User: The target is a Streptomyces pyridoxamine 5'-phosphate oxidase: MTETEADPHTEPAPPRGGPERKRHVLDRLAKEHDAWVATASSDGEPCLVPLSFVWDRGTLLMCTRRTNPTALNLTPGGPAVVTLDATRDVVHIEGTAVLEEGSGLDPASADAFAAALGWDPRDRKSWVYLRVTPHTVKSWREVNELAGRELMREGNWLV
The starting binder is a nanobody: DVQLVESGGGLVQPGGSLRLSCAASGFTFSSYPMGWFRQAPGKEREFIGAISSSGGSTYYAISERGRFTISRDNSKNTLYLQMNSLRPEDTAVYYCAATRLALEMGGDIEIYAYWGQGTLVTVSS

In silico complex, binder last:
């Protein structure tokens, strides 16, 4: 257990202010394309899976097979929780998710998805898009950032 | 221009071993999960296994677990498949493939955007 990454004598960096955290969150959403997505069945059975996404006009656009539990849980739409990687650089998003057909999706959104991921599901019958519209966003790194971690409430940025 | 080129196929006796290589170019190899597939004559292309972009996680079809090992060397842009205890039913064309998607379910052939041309493995006395 010697030489673990945790050093009890190392002080965390000073906490980031709200505007800085928002900028970092938006930068990560623009550059990263993988996230963990939680949904639940109508009976409350949880499902947590990794999905690829693009940040598209303030929402997360993803895709999955129609038969996967994530898609079944969102038929009809409902709540979803999305987290980016890294438990020490947390981006936690709560939102409302809906399924969207490729035929009904704005072509600019479908083009952005295909360009970012090098793969295009819009004409694949077994696949469906999933759009998460955020209503709550939290971000923090160390425990000294727990205060002020809420950056969005009820769909509105607080900063 | 994306290219995946498999090599290392050939004729091997039952019980033998082979190591296949897949050389990648034209994309940032270390950002892509990779998979191995095979197609026996007259059969559909079949998932063998996949490996995460870092090489930290591997996933195998249940039928192949224990005999085949997938690895990668991101410094050489190369994916490997080590095959041991080969049997005549392993005779197939072997393909490497790449995806940028986070794999929700390993083995979904439709998520793989780039494919090699394949290398033939024949297991015969």
How does it sit on the target?

Advisor: All structures and binding outcomes here are computational estimates, and none has been measured. Numbering runs sequentially along each chain, without an antibody scheme.

The binder docks through its CDR3 loop. Its Arg100 hydrogen-bonds to the backbone of target Ala116 and rests on Leu117, both in a helix. Binder Leu101 lies against target Trp119. Binder Ala102 covers target Pro50 and Leu51 on a strand, with a backbone hydrogen bond to Ser52, while binder Glu104 meets target Val49. The binder's Asp108 and Glu110 form salt bridges with target Arg65. Glu110 also makes a backbone hydrogen bond to target Trp119 and a hydrogen bond to target Trp127, against which binder Asp108 and Ile111 pack.

User: Each candidate builds on the best design so far, the parent sequence. How would E104F change the interaction with the target?

Advisor: It likely wouldn't change it, by prediction. Binder Glu104 touches target Val49, and phenylalanine reaches Pro50 as well. The added contact brings no clear benefit, so the parent sequence stays.

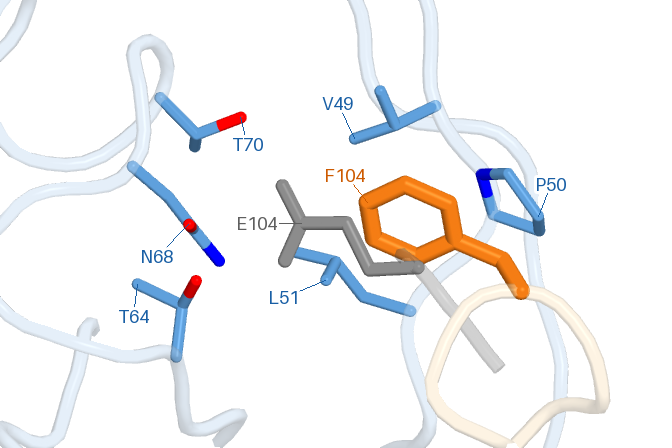
E104F near target Val49, Pro50 and Leu51, with the old side chain gray, the new one orange and target residues blue. The close-ups each come from a single predicted structure, whose polar contacts are dashed; the text counts only contacts that most of the models share.

User: Tell me whether the D108N variant gains or loses affinity.

Advisor: It loses predicted affinity and is dropped. Asp108 pairs with target Arg65 and leans on Trp127, whereas the asparagine candidate has no reliable placement. Asparagine is similar in size but neutral, which suggests that the charge matters.

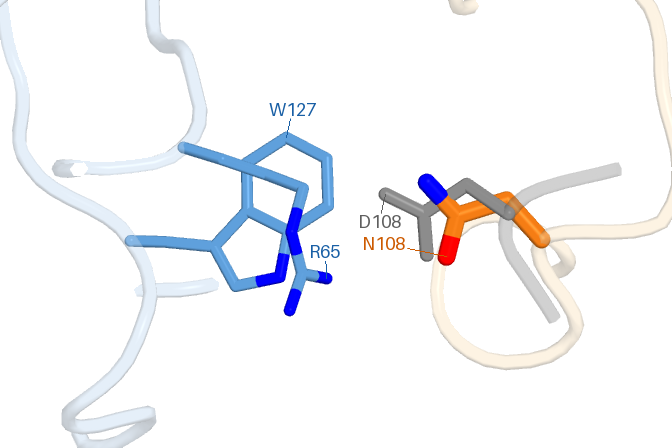
D108N beside target Arg65 and Trp127.

User: Is binding diminished in the E110D variant?

Advisor: Yes, predicted binding is diminished, so Glu110 stays. It links target Arg65, Trp119 and Trp127, and with aspartate the docking becomes uncertain. The charge is the same, but a side chain one carbon shorter may not reach its partners.

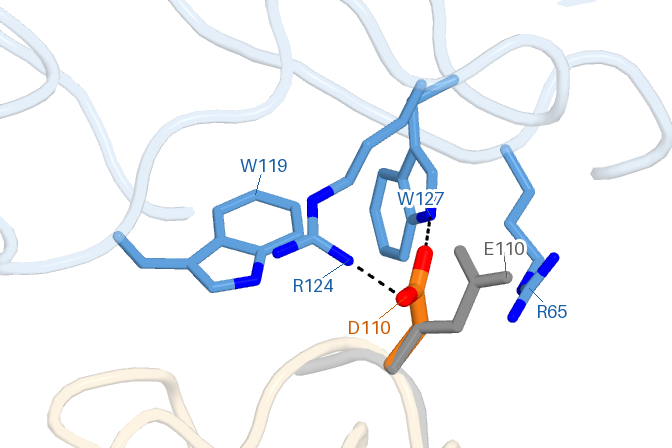
E110D among target Arg65, Trp119, Arg124 and Trp127.

User: What's the binding verdict on S53K?

Advisor: Favorable: stronger predicted binding. Ser53, in the binder's CDR2, has no lasting target contact, while lysine just grazes target Asp34. Attraction between opposite charges may help, though so light a contact is thin evidence. S53K joins the parent sequence.

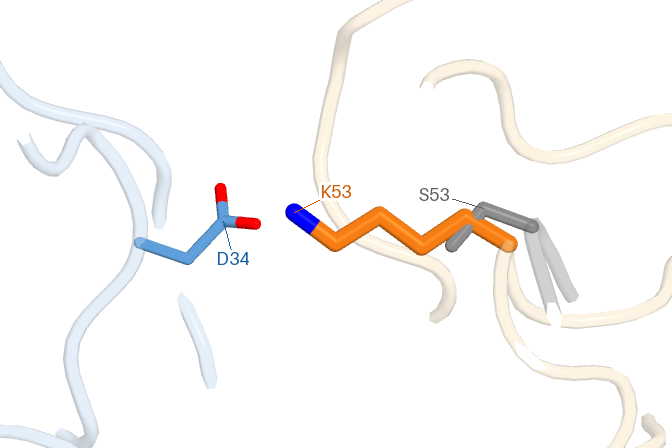
S53K near target Asp34.

User: What's the effect of D108L on binding?

Advisor: Negative, and strongly so in the prediction. Leucine cannot replace the salt bridge from Asp108 to target Arg65, and the candidate finds no convincing fit. As with asparagine, losing the charge probably hurts, and a greasy group beside arginine may add to the cost. Asp108 stays.

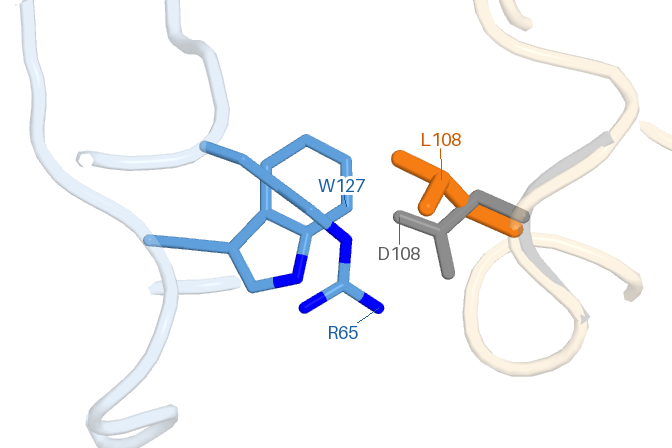
D108L laid onto the earlier design's pose, beside target Arg65 and Trp127.

User: How would A102V change the interaction?

Advisor: It is predicted to strengthen it. Valine keeps alanine's contacts with target Pro50 and Leu51 and the backbone hydrogen bond to Ser52, and adds packing against target Asp34 and Ser52. Its extra methyl groups seem to fill spare room along these strands. The swap is carried forward.

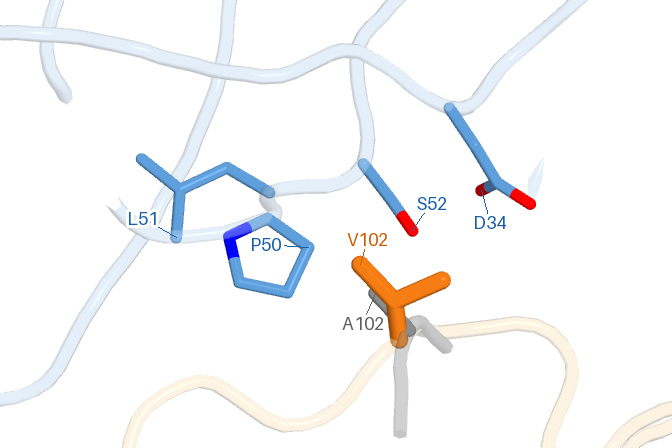
A102V against target Asp34, Pro50, Leu51 and Ser52.

User: Does R100W+V102H+D108Y+E110Y gain or lose affinity?

Advisor: It loses a great deal of predicted affinity and is discarded. In the parent sequence, Arg100 holds the target helix, Val102 fits against the strands, and both acids pair with target Arg65. With rings at all four sites, no dependable pose emerges. Losing the acids is a plausible cause, but no single swap can be blamed.

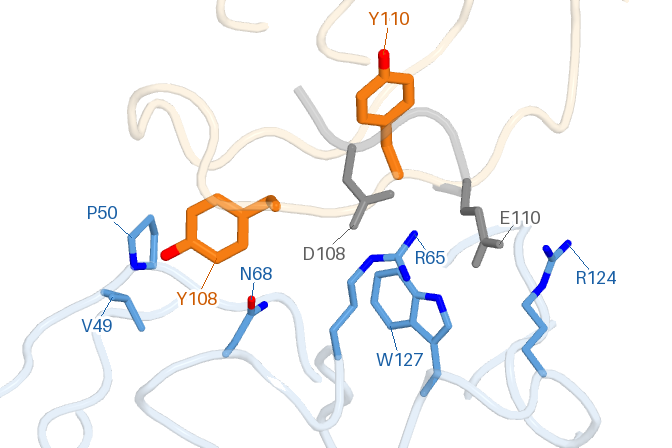
E110Y and D108Y laid onto the earlier design's pose, near target Arg65, Arg124 and Trp127.

User: Is binding diminished with V102A+M105G+E110D+I111A?

Advisor: Yes, modelled binding is greatly diminished. These swaps trim side chains that meet the target around Pro50, Asn68, Arg65 and the two tryptophans, respectively, and the binder no longer docks convincingly. Ala102 and Asp110 are each already disfavored in single comparisons, but the share of the other swaps is unknown. None is kept.

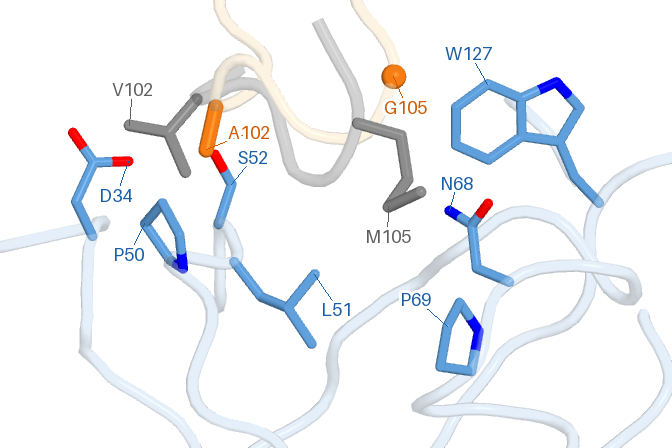
V102A and M105G near target Asp34, Pro50, Leu51, Ser52 and Asn68.

User: What's the verdict on I111V?

Advisor: Indifferent: no real change in predicted binding. Valine is one carbon smaller than isoleucine yet still lies against target Trp119 and Trp127, so that carbon appears dispensable here. The parent sequence keeps Ile111.

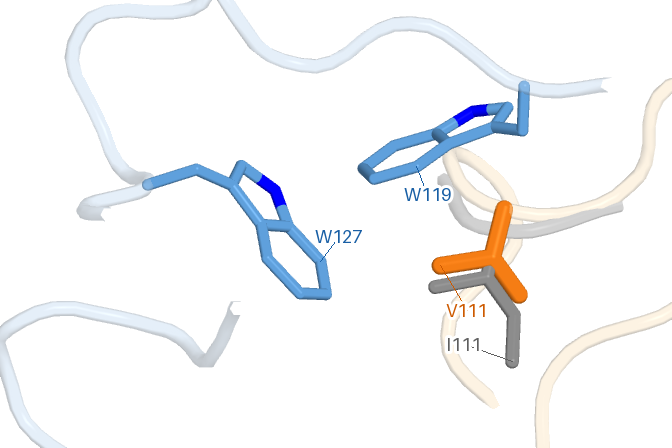
I111V beside target Trp119 and Trp127.

User: What's the effect of P33V+L103F+M105F+A113P?

Advisor: Positive, by prediction, and all four swaps enter the parent sequence. Where Met105 touches target Asn68, Phe105 settles against target Leu51, Thr64 and Trp127, a largely nonpolar surface suited to a ring. Pro113 brushes target Gly118, as alanine does, and now Trp119 too. Binder position 33, in CDR1, has no stable contact either way, and Phe103 gives up leucine's faint touch on target Pro50.

Nearby, binder Glu104 shifts from target Val49 to Pro50 and loses a hydrogen bond to Thr64, while binder Leu101 leaves target Ser52. The Phe105 packing is a tempting explanation, but the gain belongs to the group.

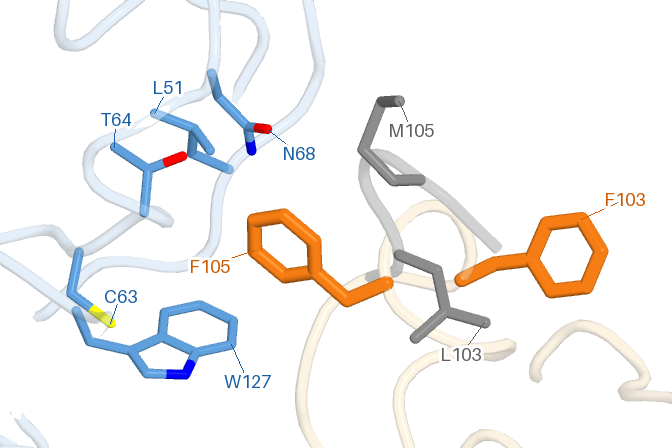
M105F and L103F, with the old binder laid onto the new pose, near target Leu51, Thr64, Asn68 and Trp127.

User: How would E110R change the interaction?

Advisor: It would be expected to weaken it sharply. Glu110 at this stage forms salt bridges with target Arg65 and Arg124, besides its hydrogen bonds to Trp119 and Trp127. The arginine candidate cannot be placed with confidence, probably because like charges repel. It is set aside.

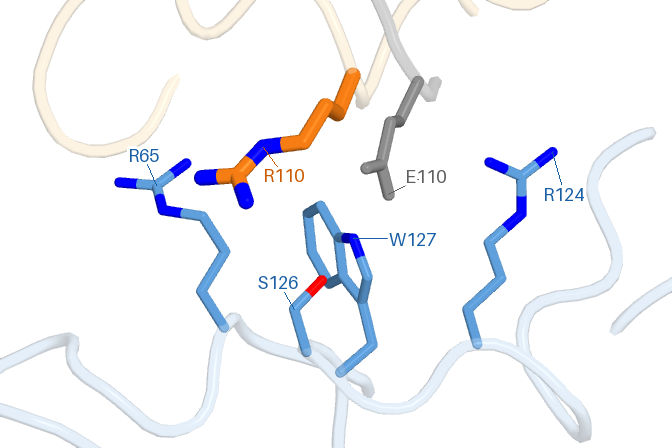
E110R among target Arg65, Arg124, Ser126 and Trp127.

User: Tell me whether Y114A gains or loses affinity.

Advisor: Neither; computed affinity is about the same. Tyr114 only skims target Gly118, and alanine loses that touch while binder Pro113 settles onto target Trp119. The ring seems to add little to the interface. The parent sequence is unchanged.

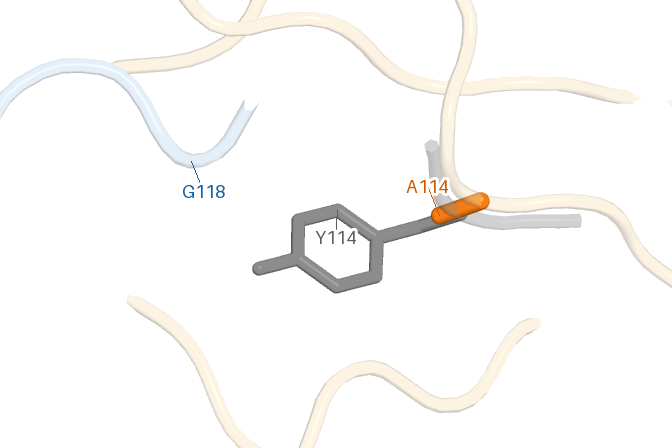
Y114A near target Gly118.

User: Is binding diminished by I111V in the present parent sequence?

Advisor: No; predicted binding is enhanced, and the swap is adopted. Ile111 contacts target Trp119 and Trp127. Valine keeps only Trp127, while binder Pro113 moves against Trp119. Perhaps the smaller residue makes room for the proline, which is absent from the background where this swap is neutral. That is tentative, since Y114A gains the same proline contact without benefit.

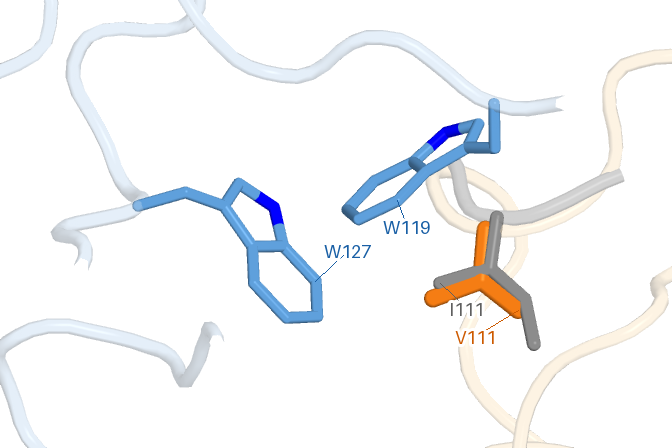
I111V with target Trp119 and Trp127.

User: With Val111 in place, what's the verdict on E110R?

Advisor: Unfavorable: far weaker predicted binding. Glutamate's salt bridge to target Arg65 and hydrogen bonds to Trp119 and Trp127 give way to an unresolved pose. A positive charge again seems unsuited to this basic patch, and Glu110 remains.

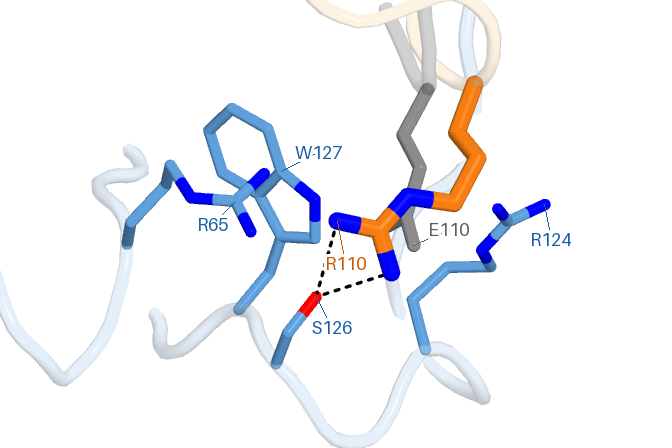
E110R beside target Arg65, Arg124 and Trp127.

User: What's the effect of R100I?

Advisor: Negative, with a large predicted loss. By now Arg100's only steady contact is with target Leu117. Isoleucine retains it, and binder Pro113 gains contact with target Gly118, so the contacts don't explain the drop. Arginine's length or charge may matter, and it stays.

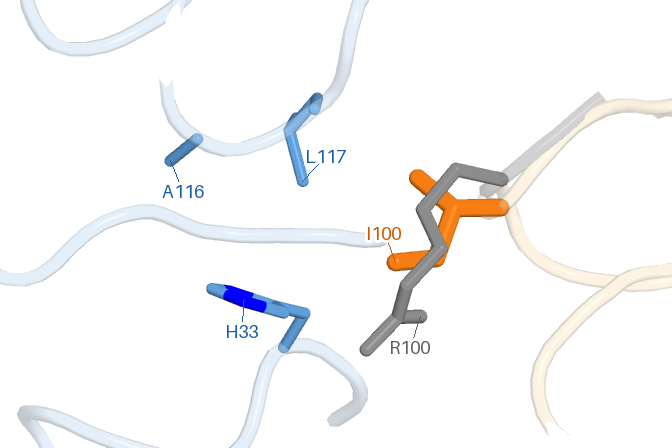
R100I near target His33, Ala116 and Leu117.

User: How would R100Y change the interaction?

Advisor: It would weaken it, according to the prediction. Tyrosine keeps target Leu117 and adds His33. Binder Asp108 gains packing with target Trp127, while binder Pro113 loses Trp119. A long side chain with a polar tip may mimic arginine better than isoleucine does, but the parent sequence keeps Arg100.

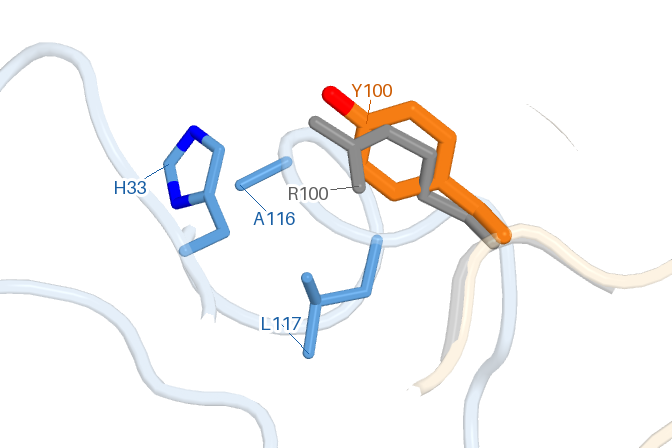
R100Y beside target His33, Ala116 and Leu117.

User: Does V102E gain or lose affinity?

Advisor: It loses heavily in predicted affinity and is not kept. Val102 nestles against target Asp34, Pro50, Leu51 and Ser52, whereas glutamate yields no trustworthy pose. A longer, charged side chain probably fits this snug site poorly and may repel Asp34.

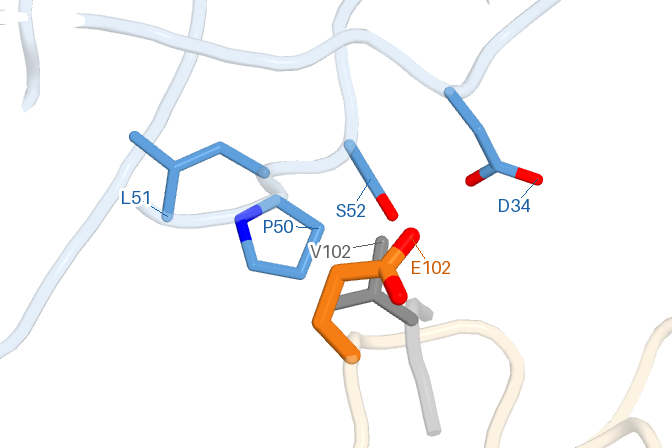
V102E among target Asp34, Pro50, Leu51 and Ser52.

User: Is binding diminished in the F105Y variant?

Advisor: Yes, modelled binding is diminished. Tyrosine preserves the ring's contacts with target Leu51 and Trp127 but trades packing against Thr64 for a hydrogen bond to it. That bond may not repay the cost of stripping water from the hydroxyl. Phe105 stays.

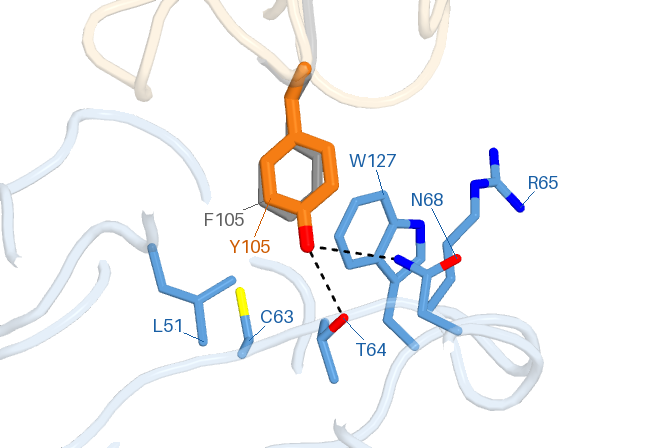
F105Y near target Leu51, Thr64 and Trp127.

User: Which design comes out best overall?

Advisor: The one carrying P33V+S53K+A102V+L103F+M105F+I111V+A113P: DVQLVESGGGLVQPGGSLRLSCAASGFTFSSYVMGWFRQAPGKEREFIGAISKSGGSTYYAISERGRFTISRDNSKNTLYLQMNSLRPEDTAVYYCAATRLVFEFGGDIEVYPYWGQGTLVTVSS

Its predicted binding is far better than the starting design's, with moderate confidence in the modelled interface.

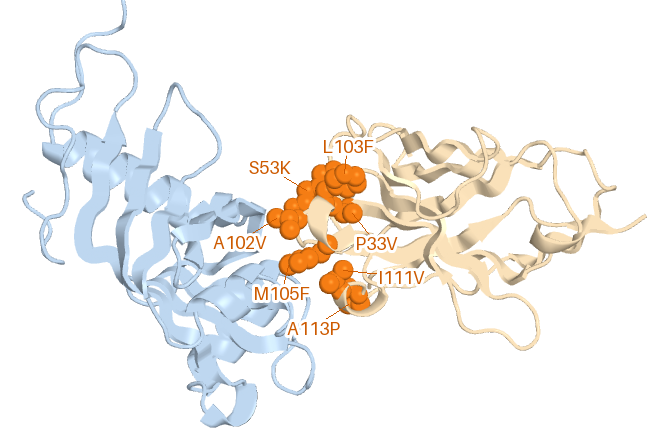
The whole final complex, with the target pale blue, the binder pale orange and side chains that differ from the start as orange spheres.

User: What does this target want from a binder?

Advisor: The predictions favor complementary charges around compact nonpolar packing. Binder Asp108 and Glu110 both pair with target Arg65, and position 110 appears to need glutamate's full reach. Binder Lys53 forms a salt bridge with target Asp34 in the final model. Arginine is preferred at binder position 100, beside target Leu117, for reasons the contacts leave unclear.

For packing, they favor a small branched valine at 102 against the target's Pro50 to Ser52 strand, and phenylalanine over tyrosine at 105, against target Leu51, Thr64 and Trp127. Binder Leu101 and Pro113 cover target Trp119, and binder Val111 meets target Trp127, though its advantage depends on the surrounding sequence. Binder positions 104 and 114 each tolerate the one swap tried.

The predictions argue against neutralizing 108, shortening 110 or reversing its charge, putting an acid at 102, replacing Arg100 with isoleucine or tyrosine, and enlarging or trimming several of these contact residues at once.